# A Nanobody Against a Halobacterial Output Domain-Containing Protein

The target was a halobacterial output domain-containing protein from Halomicroarcula, possibly a single domain of it.

Target sequence: MDDNTDHRKGSKAPTEASQSRFEWKTTESPCAAVVEAVAASIGRDSTDLPPLYATVDPDALTAVLADRPDGSESAVSVSFEYAGVDVTIDSHGGGVVSSTAARRE

Starting nanobody, numbered sequentially along the chain: QVQLQESGGGLVQPGGSLRLSCIASGRTSSNQHMGWFRQVPGKERTFVSGIGLSDGETYYVNSVKGRFTISRDRAKNTVYLQMNSLKPEDTAVYYCAADDSWGVPVYWGQGTQVTVSS

Structure prediction before any mutation:
């Protein structure tokens, strides 16, 4: 259910200043970290967010991020939108949430 | 800890309807969502529909929007999936799932078979 939004100006592409970083332990679930980071960024309880699996396959996310600690020549990074927030999370324990979508519902 | 029991599956003709039920029991107070997944033999289990237990928001995979409706009876700890306009591609084992806090299923039922065939 998309939508709409008639005007999106000002805060769309050029606004990169509204970012928050988070860390996660690569020995733990990235899914919990994503949900908690997004909840914090928009000031809501995690229980009020949509289920992550309605947006992204949590088993696939976990598998992609769990690979290759031994290779360590390059990190894997995944980006997606969840609960109106742009999320990036990487295999080295870092993540960023960007809450530039203040006009979404 | 949490036990999930599905019922309501069966054999129907294309265009028919079924209503699935899932009763949750045990330590359900920390569950945040319940939902339905389905699995065709030889394929992975996939999301069908979910409902938030505190806010009542509903979620659907695109292929069932407009045909399936999820609802719940809080007093009975029961979630329902009303499945209308069934198609042969809806044939699968349907599993109820519940999660604690991450939107990731933690608990699974045993499954109920839905078969849509003429």
């Amino acid at each position: 259910m998309d939508d709409n939004t008639d005007h999106r100006k000002g805060s769309k592409a050029p606004t990169e200043a509204s970012q928050s970083r988070f860390e996660w332990k690569t020995t733990e679930s990235p899914c919990a970290a994503v949900v908690e980071a997004v909840a914090a960024s928009i000031g809501r309880d995690s229980t009020d967010l949509p289920p992550l699996y309605a947006t992204v396959d949590p088993d696939a996310l976990t598998a992609v991020l769990a690979d290759r600690p031994d290779g360590s020549e390059s990190a894997v990074s995944v980006s997606f939108e969840y609960a109106g927030v742009d999320v990036t999370i990487d295999s080295h324990g870092g993540g960023v949430v960007s809450s530039t979508a203040a006009r979404r519902e | 800890q949490v036990q999930l029991q599905e019922s309501g599956g069966g054999l129907v003709q294309p265009g028919g309807s079924l209503r699935l039920s899932c009763i949750a029991s045990g330590r359900t107070s920390s569950n945040q969502h319940m939902g339905w997944f389905r699995q065709v033999p030889g394929k992975e289990r996939t999301f069908v529909s979910g409902i938030g237990l505190s806010d009542g928001e509903t979620y659907y995979v695109n292929s069932v929007k407009g045909r399936f409706t999820i609802s719940r009876d809080r007093a009975k700890n029961t979630v329902y999936l009303q499945m209308n306009s069934l198609k042969p591609e809806d044939t699968a084992v349907y599993y109820c799932a519940a999660d604690d806090s991450w939107g990731v299923p933690v608990y699974w039922g045993q499954g109920t078979q839905v078969t849509v065939s003429s």

All structures and outcomes here were computed predictions, and none was measured in a laboratory.

## 1. Glycine 103 to aspartate

The first step swapped G to D at position 103, in the binder's CDR3. The predicted consequence was that binding stayed about the same.

G103 had formed backbone-to-backbone hydrogen bonds with the target's L52 and Y53. D103 gave these up and rested against the target's C31, which the binder's V104 no longer reached. Meanwhile, the binder's D99 gained a hydrogen bond to target Y53. These gains and losses may have roughly cancelled. The starting design remained the reference, the best design so far.

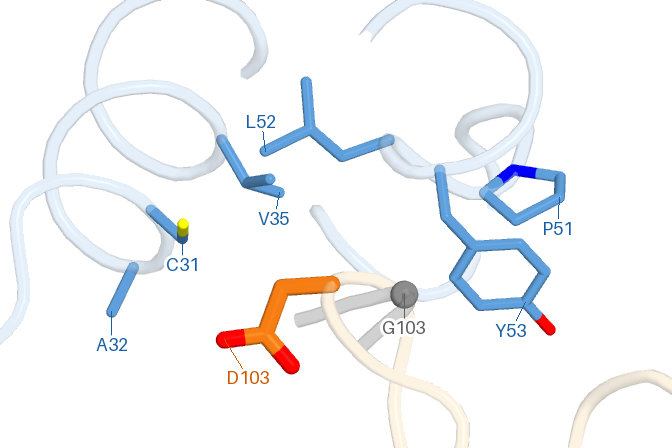
G to D at position 103, with the old side chain in gray, the new one in orange, and target residues including C31, L52 and Y53 in blue. These views use one predicted model apiece and draw its polar contacts as dashes; a bond that most other predictions lack is treated as absent in the text.

## 2. Positions 31, 34 and 102

This step combined N to L at position 31 and M to V at position 34, both in CDR1, with W to Y at position 102 in CDR3. The combination was predicted to be favorable for binding.

Binder position 31 had no lasting contact with the target before or after, and position 34 only grazed target Y53 in either form. The visible change was at 102. Tryptophan had leaned on the target's A32, whereas tyrosine also reached V35, E36 and S46 and formed a hydrogen bond to E36. Its backbone took over the bond to target L52 from the binder's G103.

Tyrosine offers a ring for nonpolar surfaces and a hydroxyl for a carboxylate, which plausibly suited this mixed helical patch. The swaps arrived together, however, so none could take sole credit. All three entered the new reference.

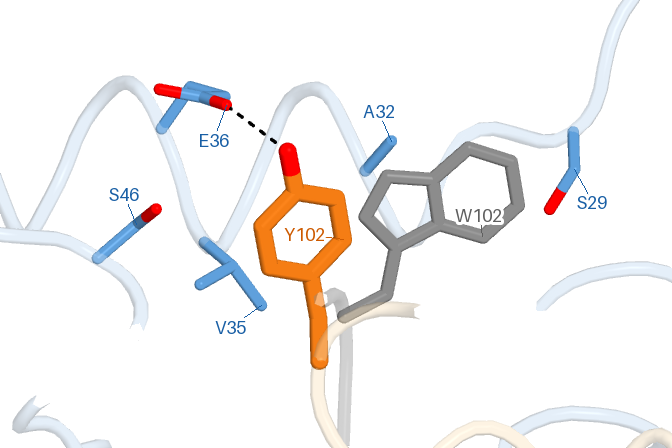
W to Y at position 102, shown with target residues S29, A32, V35, E36 and S46.

## 3. Proline 105 to arginine

The swap of P to R at position 105, in CDR3, amounted to a downgrade in predicted binding.

P105 had lain against the target's Y53. With arginine, the complex could not be modelled reliably, so no new contacts could be read. Proline both restricts a loop and presents a compact nonpolar face to an aromatic ring, and a long, charged side chain may have served neither purpose. The reference kept proline.

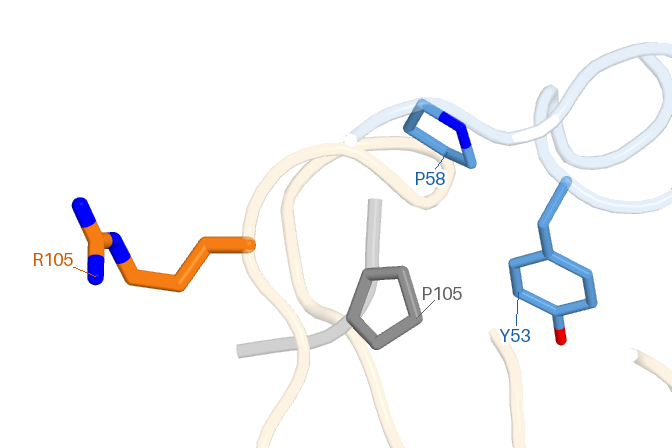
P to R at position 105, with the variant laid onto the earlier design's pose beside target Y53 and P58.

## 4. Proline 105 to aspartate

Next came P to D at position 105. Its predicted consequence was weaker binding.

Aspartate lost proline's contact with target Y53 and found no stable replacement. Around it, the binder's D99 hydrogen-bonded to Y53, its V106 touched the same residue, and its V104 met target L52. A close approach of like charges, between binder E44 and target D57, also disappeared. Against these gains, the binder's Y102 lost its contact with target A32 and its hydrogen bond to E36.

Since both charges had fared poorly here, the loss of proline's shape seemed a likelier cause than the sign of the charge. The reference was unchanged.

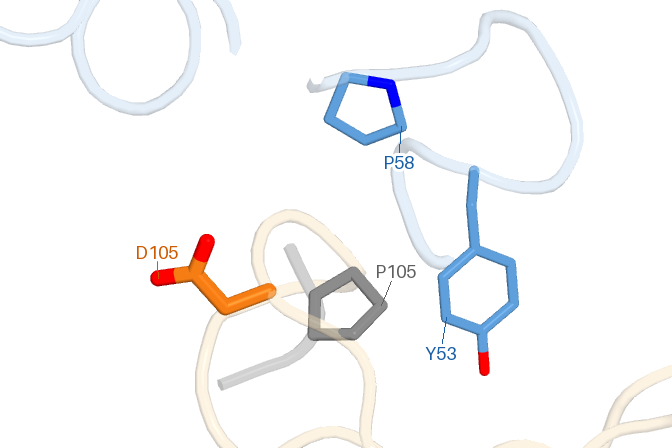
P to D at position 105, shown with target Y53 and P58.

## 5. Glycine 103 to arginine

Swapping G to R at position 103 was unfavorable for modelled binding.

In the reference, the backbone of G103 hydrogen-bonded to that of target Y53. The arginine variant yielded no dependable binding geometry. Glycine lets backbones approach closely, and although the short aspartate had been accommodated in the starting design, arginine may have needed more room than the site offered. Glycine stayed.

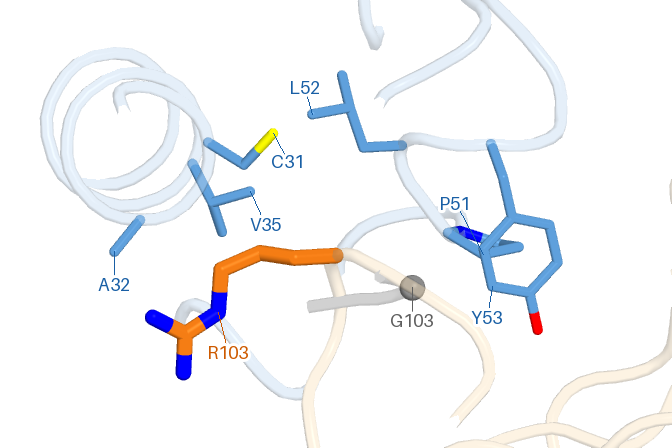
G to R at position 103, shown with target residues including C31, V35, L52 and Y53.

## 6. Tyrosine 102 to glutamate

The swap of Y to E at position 102 was a downgrade to expected binding.

E102 still touched the target's A32, but lost tyrosine's contacts with V35 and S46 and its hydrogen bonds to E36 and the L52 backbone. It also put a negative charge close to target E36. The binder's D99 gained a hydrogen bond to target Y53, evidently without making up the difference. Less buried surface and repulsion between carboxylates probably both contributed, and the reference retained tyrosine.

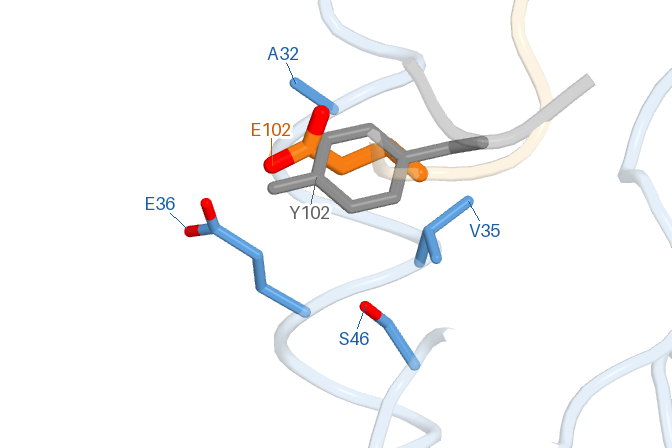
Y to E at position 102, shown with target A32, V35, E36 and S46.

## 7. Tyrosine 59 to serine

This step swapped Y to S at position 59, in CDR2. The computed consequence was much weaker binding.

Y59 had covered the target's loop prolines, P50 and P51, along with the nearby A54. With serine, the nanobody had no convincing placement on the target. Aromatic faces stack well on proline rings, and serine, though it kept a hydroxyl, presumably could not replace that surface. The swap was not kept.

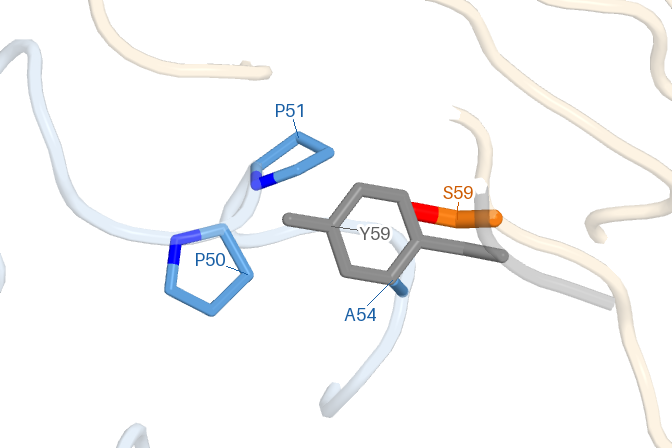
Y to S at position 59, shown with target P50, P51 and A54.

## 8. Histidine 33 to serine

The swap of H to S at position 33, in CDR1, was predicted to be strongly favorable for binding.

In the reference, H33 had simply rested on the target's P51. S33 kept that contact and added a hydrogen bond to target Y53. The backbones of the binder's V34 and G35 also gained hydrogen bonds to Y53, while its Y102 lost the backbone bond to target L52.

The smaller side chain probably allowed Y53 to settle closer to CDR1, where its polar partners lay. This variant became the reference.

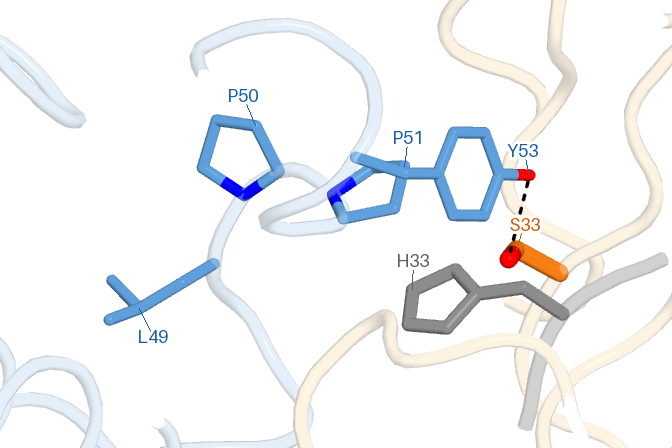
H to S at position 33, shown with target L49, P50, P51 and Y53.

## 9. Tyrosine 59 to isoleucine

Swapping Y to I at position 59 amounted to a large downgrade in predicted binding.

Tyrosine had spanned the target's P50, P51 and A54, but the isoleucine variant produced no trustworthy model of the complex. Isoleucine is hydrophobic, yet short and branched near the backbone, so it may have lacked the reach and flat face that the prolines favored. The reference stood.

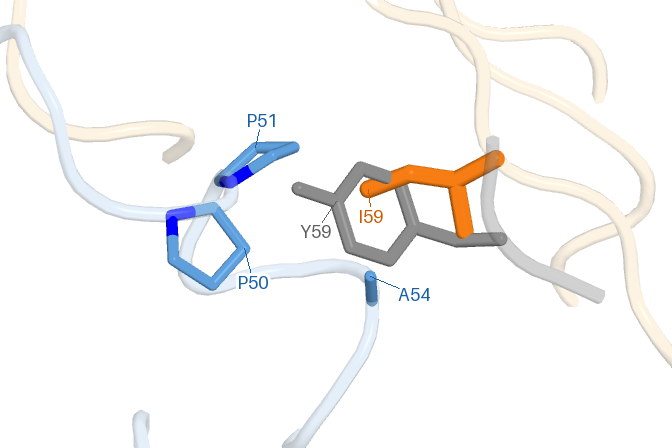
Y to I at position 59, shown with target P50, P51 and A54.

## 10. Tyrosine 59 to leucine

The following swap was Y to L at position 59. Its predicted consequence was greatly weakened binding.

Without tyrosine over the target's P50, P51 and A54, the binder's placement was again uncertain. Leucine branches farther from the backbone than isoleucine, but that brought no rescue. Together, the serine, isoleucine and leucine variants suggested that neither a hydroxyl nor hydrophobicity alone was enough. Tyrosine remained.

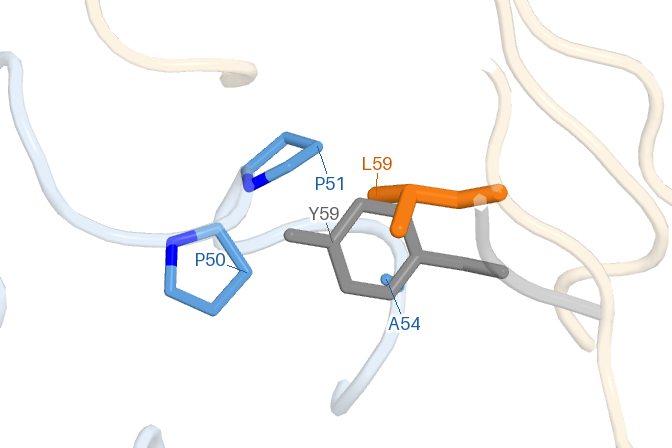
Y to L at position 59, shown with target P50, P51 and A54.

## 11. Aspartate 99 to glycine

The swap of D to G at position 99, in CDR3, was highly unfavorable for computed binding.

D99 had only brushed the target's Y53, yet the glycine variant could not be placed with any certainty. So light a contact did not explain so large a loss. Aspartate may have supported the shape of CDR3, which glycine would have loosened. The reference kept D99.

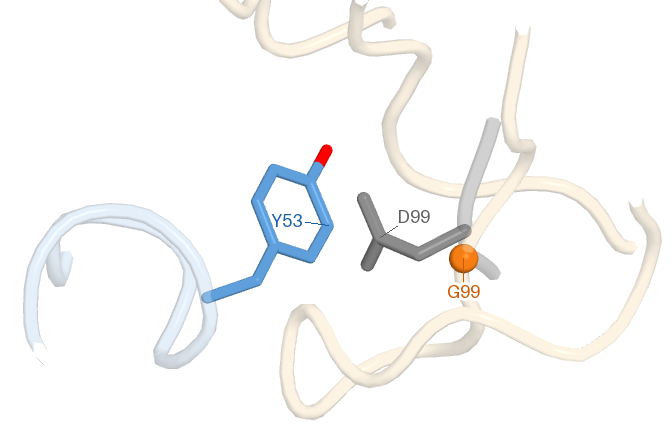
D to G at position 99, shown with target Y53.

## 12. Positions 32, 59 and 104

This step made three swaps: Q to N at position 32 in CDR1, Y to F at position 59 in CDR2, and V to M at position 104 in CDR3. Together they were a major downgrade to modelled binding.

The binder's Q32 had rested on target T47, which the shorter asparagine scarcely reached. F59 preserved tyrosine's contacts with target P50, P51 and A54, consistent with a role for the aromatic ring. M104 kept valine's contacts with target C31 and P58 and extended to S29.

These modest changes did not account for the size of the decline. The shorter reach at 32, the missing hydroxyl at 59 or the added length at 104 could each have mattered. None was carried forward.

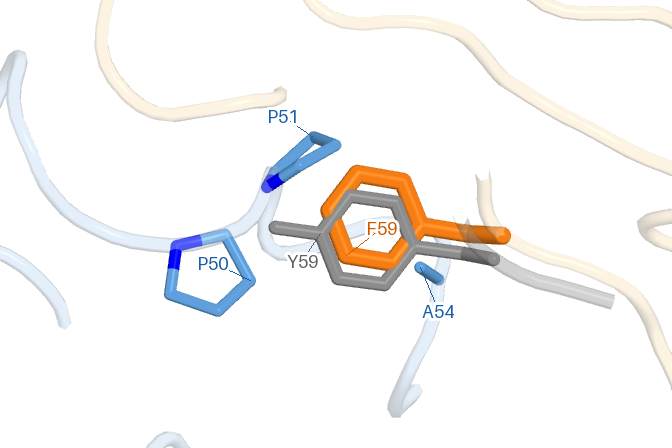
Y to F at position 59, shown with target P50, P51 and A54.

## 13. Glycine 35 to alanine

Next was G to A at position 35, in the binder's CDR1. The expected consequence was weaker binding.

G35 had hydrogen-bonded to target Y53 through its backbone, whereas alanine made only a packing contact. The binder's V34 lost its own bond to Y53, and its S33 lost touch with target P51, although its Y102 regained the backbone bond to target L52. Even a methyl group appeared sufficient to push Y53 away from its partners. The reference kept glycine.

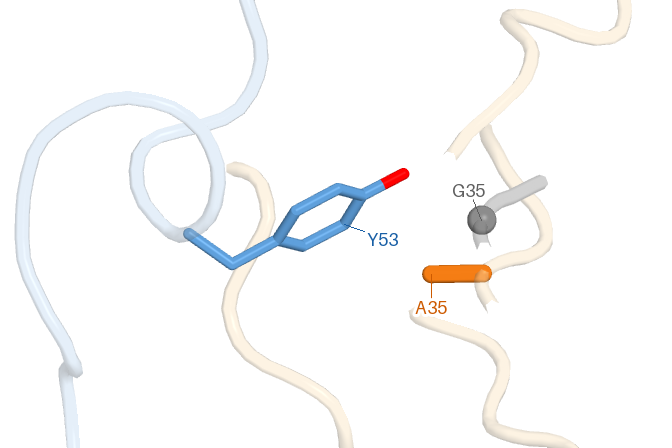
G to A at position 35, shown with target Y53.

## 14. Glycine 103 to tryptophan

Swapping G to W at position 103 was predicted to be very unfavorable for binding.

Glycine had paired its backbone with that of target Y53, and with tryptophan no credible complex emerged. Aspartate had been neutral here, arginine costly and tryptophan more so. Although each was tested on a different reference, the trend suggested a tight space. The swap was discarded.

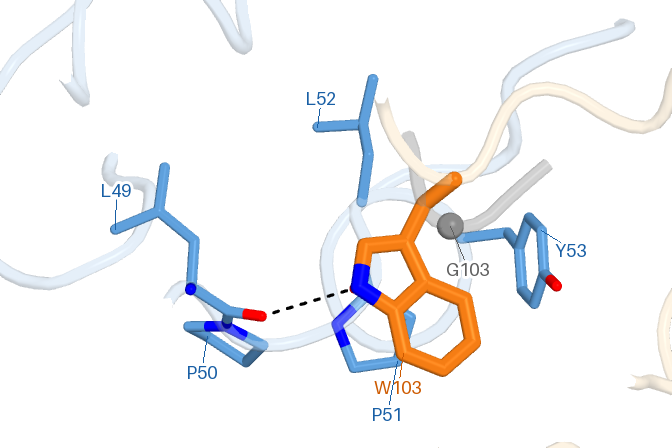
G to W at position 103, shown with target L49, P50, P51, L52 and Y53.

## 15. Positions 32, 102 and 105

This step joined Q to L at position 32, Y to W at position 102 and P to E at position 105. The set amounted to a severe downgrade in predicted binding.

Previously, the binder's Q32 had met target T47, its Y102 had covered target A32, V35 and E36 while hydrogen-bonding to E36, and its P105 had lain against target Y53. The variant's geometry was too uncertain to assign contacts. A charge at 105 and the loss of the tyrosine hydroxyl were both plausible liabilities, but no single swap could be blamed. The reference was retained.

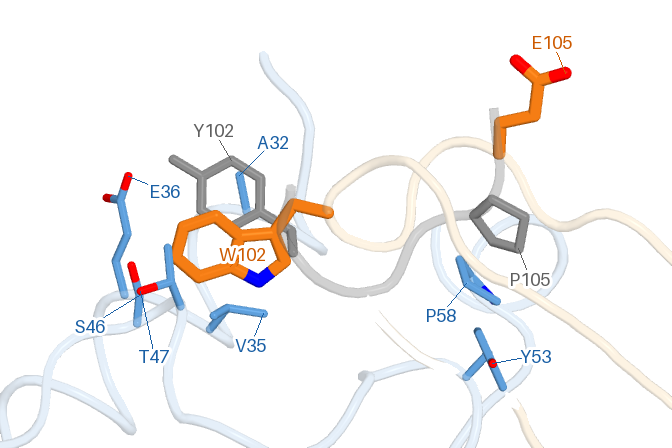
Y to W at position 102 and P to E at position 105, shown with target residues including A32, V35, E36, Y53 and P58.

## 16. Aspartate 100 to glutamate

This step swapped D to E at position 100, in CDR3. The predicted consequence was stronger binding.

Neither side chain made lasting contact with the target, but the binder's Y102 recovered its backbone hydrogen bond to target L52. Glutamate keeps the charge while adding a methylene group, so the benefit was probably indirect, perhaps a small adjustment of the loop. The variant became the reference.

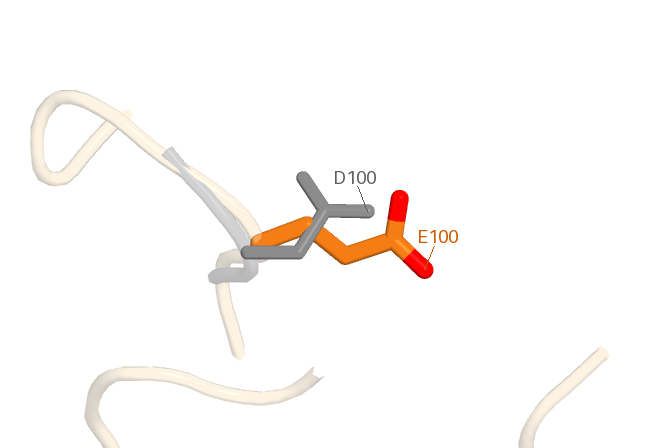
D to E at position 100, with no target residue close enough to be drawn.

## The resulting design

The best design carried N to L at position 31, H to S at 33, M to V at 34, D to E at 100 and W to Y at 102. It was predicted to bind far better than the starting nanobody, with a confidently modelled interface.

Final sequence: QVQLQESGGGLVQPGGSLRLSCIASGRTSSLQSVGWFRQVPGKERTFVSGIGLSDGETYYVNSVKGRFTISRDRAKNTVYLQMNSLKPEDTAVYYCAADESYGVPVYWGQGTQVTVSS

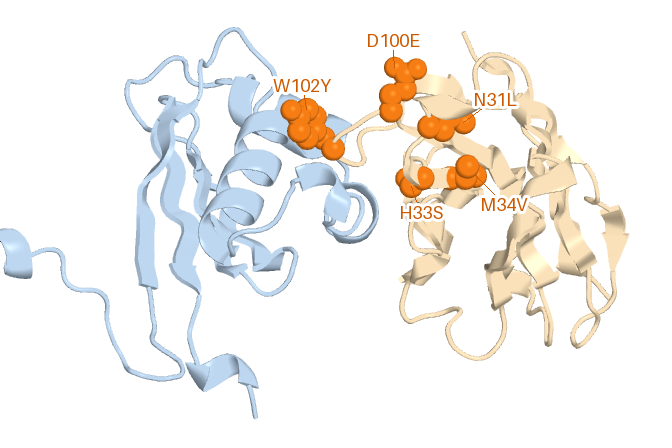
The whole final complex, with the target in pale blue, the binder in pale orange and side chains that differ from the start as orange spheres.

## What the target wanted

The predictions favored a binder built around the target's Y53. The binder's framework F37 and F47 and its P105 enclosed that residue, while S33 and the backbones of V34, G35 and G103 hydrogen-bonded to it. This arrangement favored serine at binder position 33, glycine at 35, little or no side chain at 103, and proline at 105.

On either side, the models favored tyrosine: at binder position 59 over the target's P50, P51 and A54, and at 102 against its A32, V35 and E36. The binder's Q32 on target T47 and its V104 on target C31 and P58 completed the interface, though neither was tested alone. Aspartate at 99 and glutamate at 100 were favored despite little direct contact.

The predictions argued against added bulk at binder positions 35 and 103, a nonaromatic residue at 59, glycine at 99, a charge at 105, and a carboxylate at 102 facing the target's E36.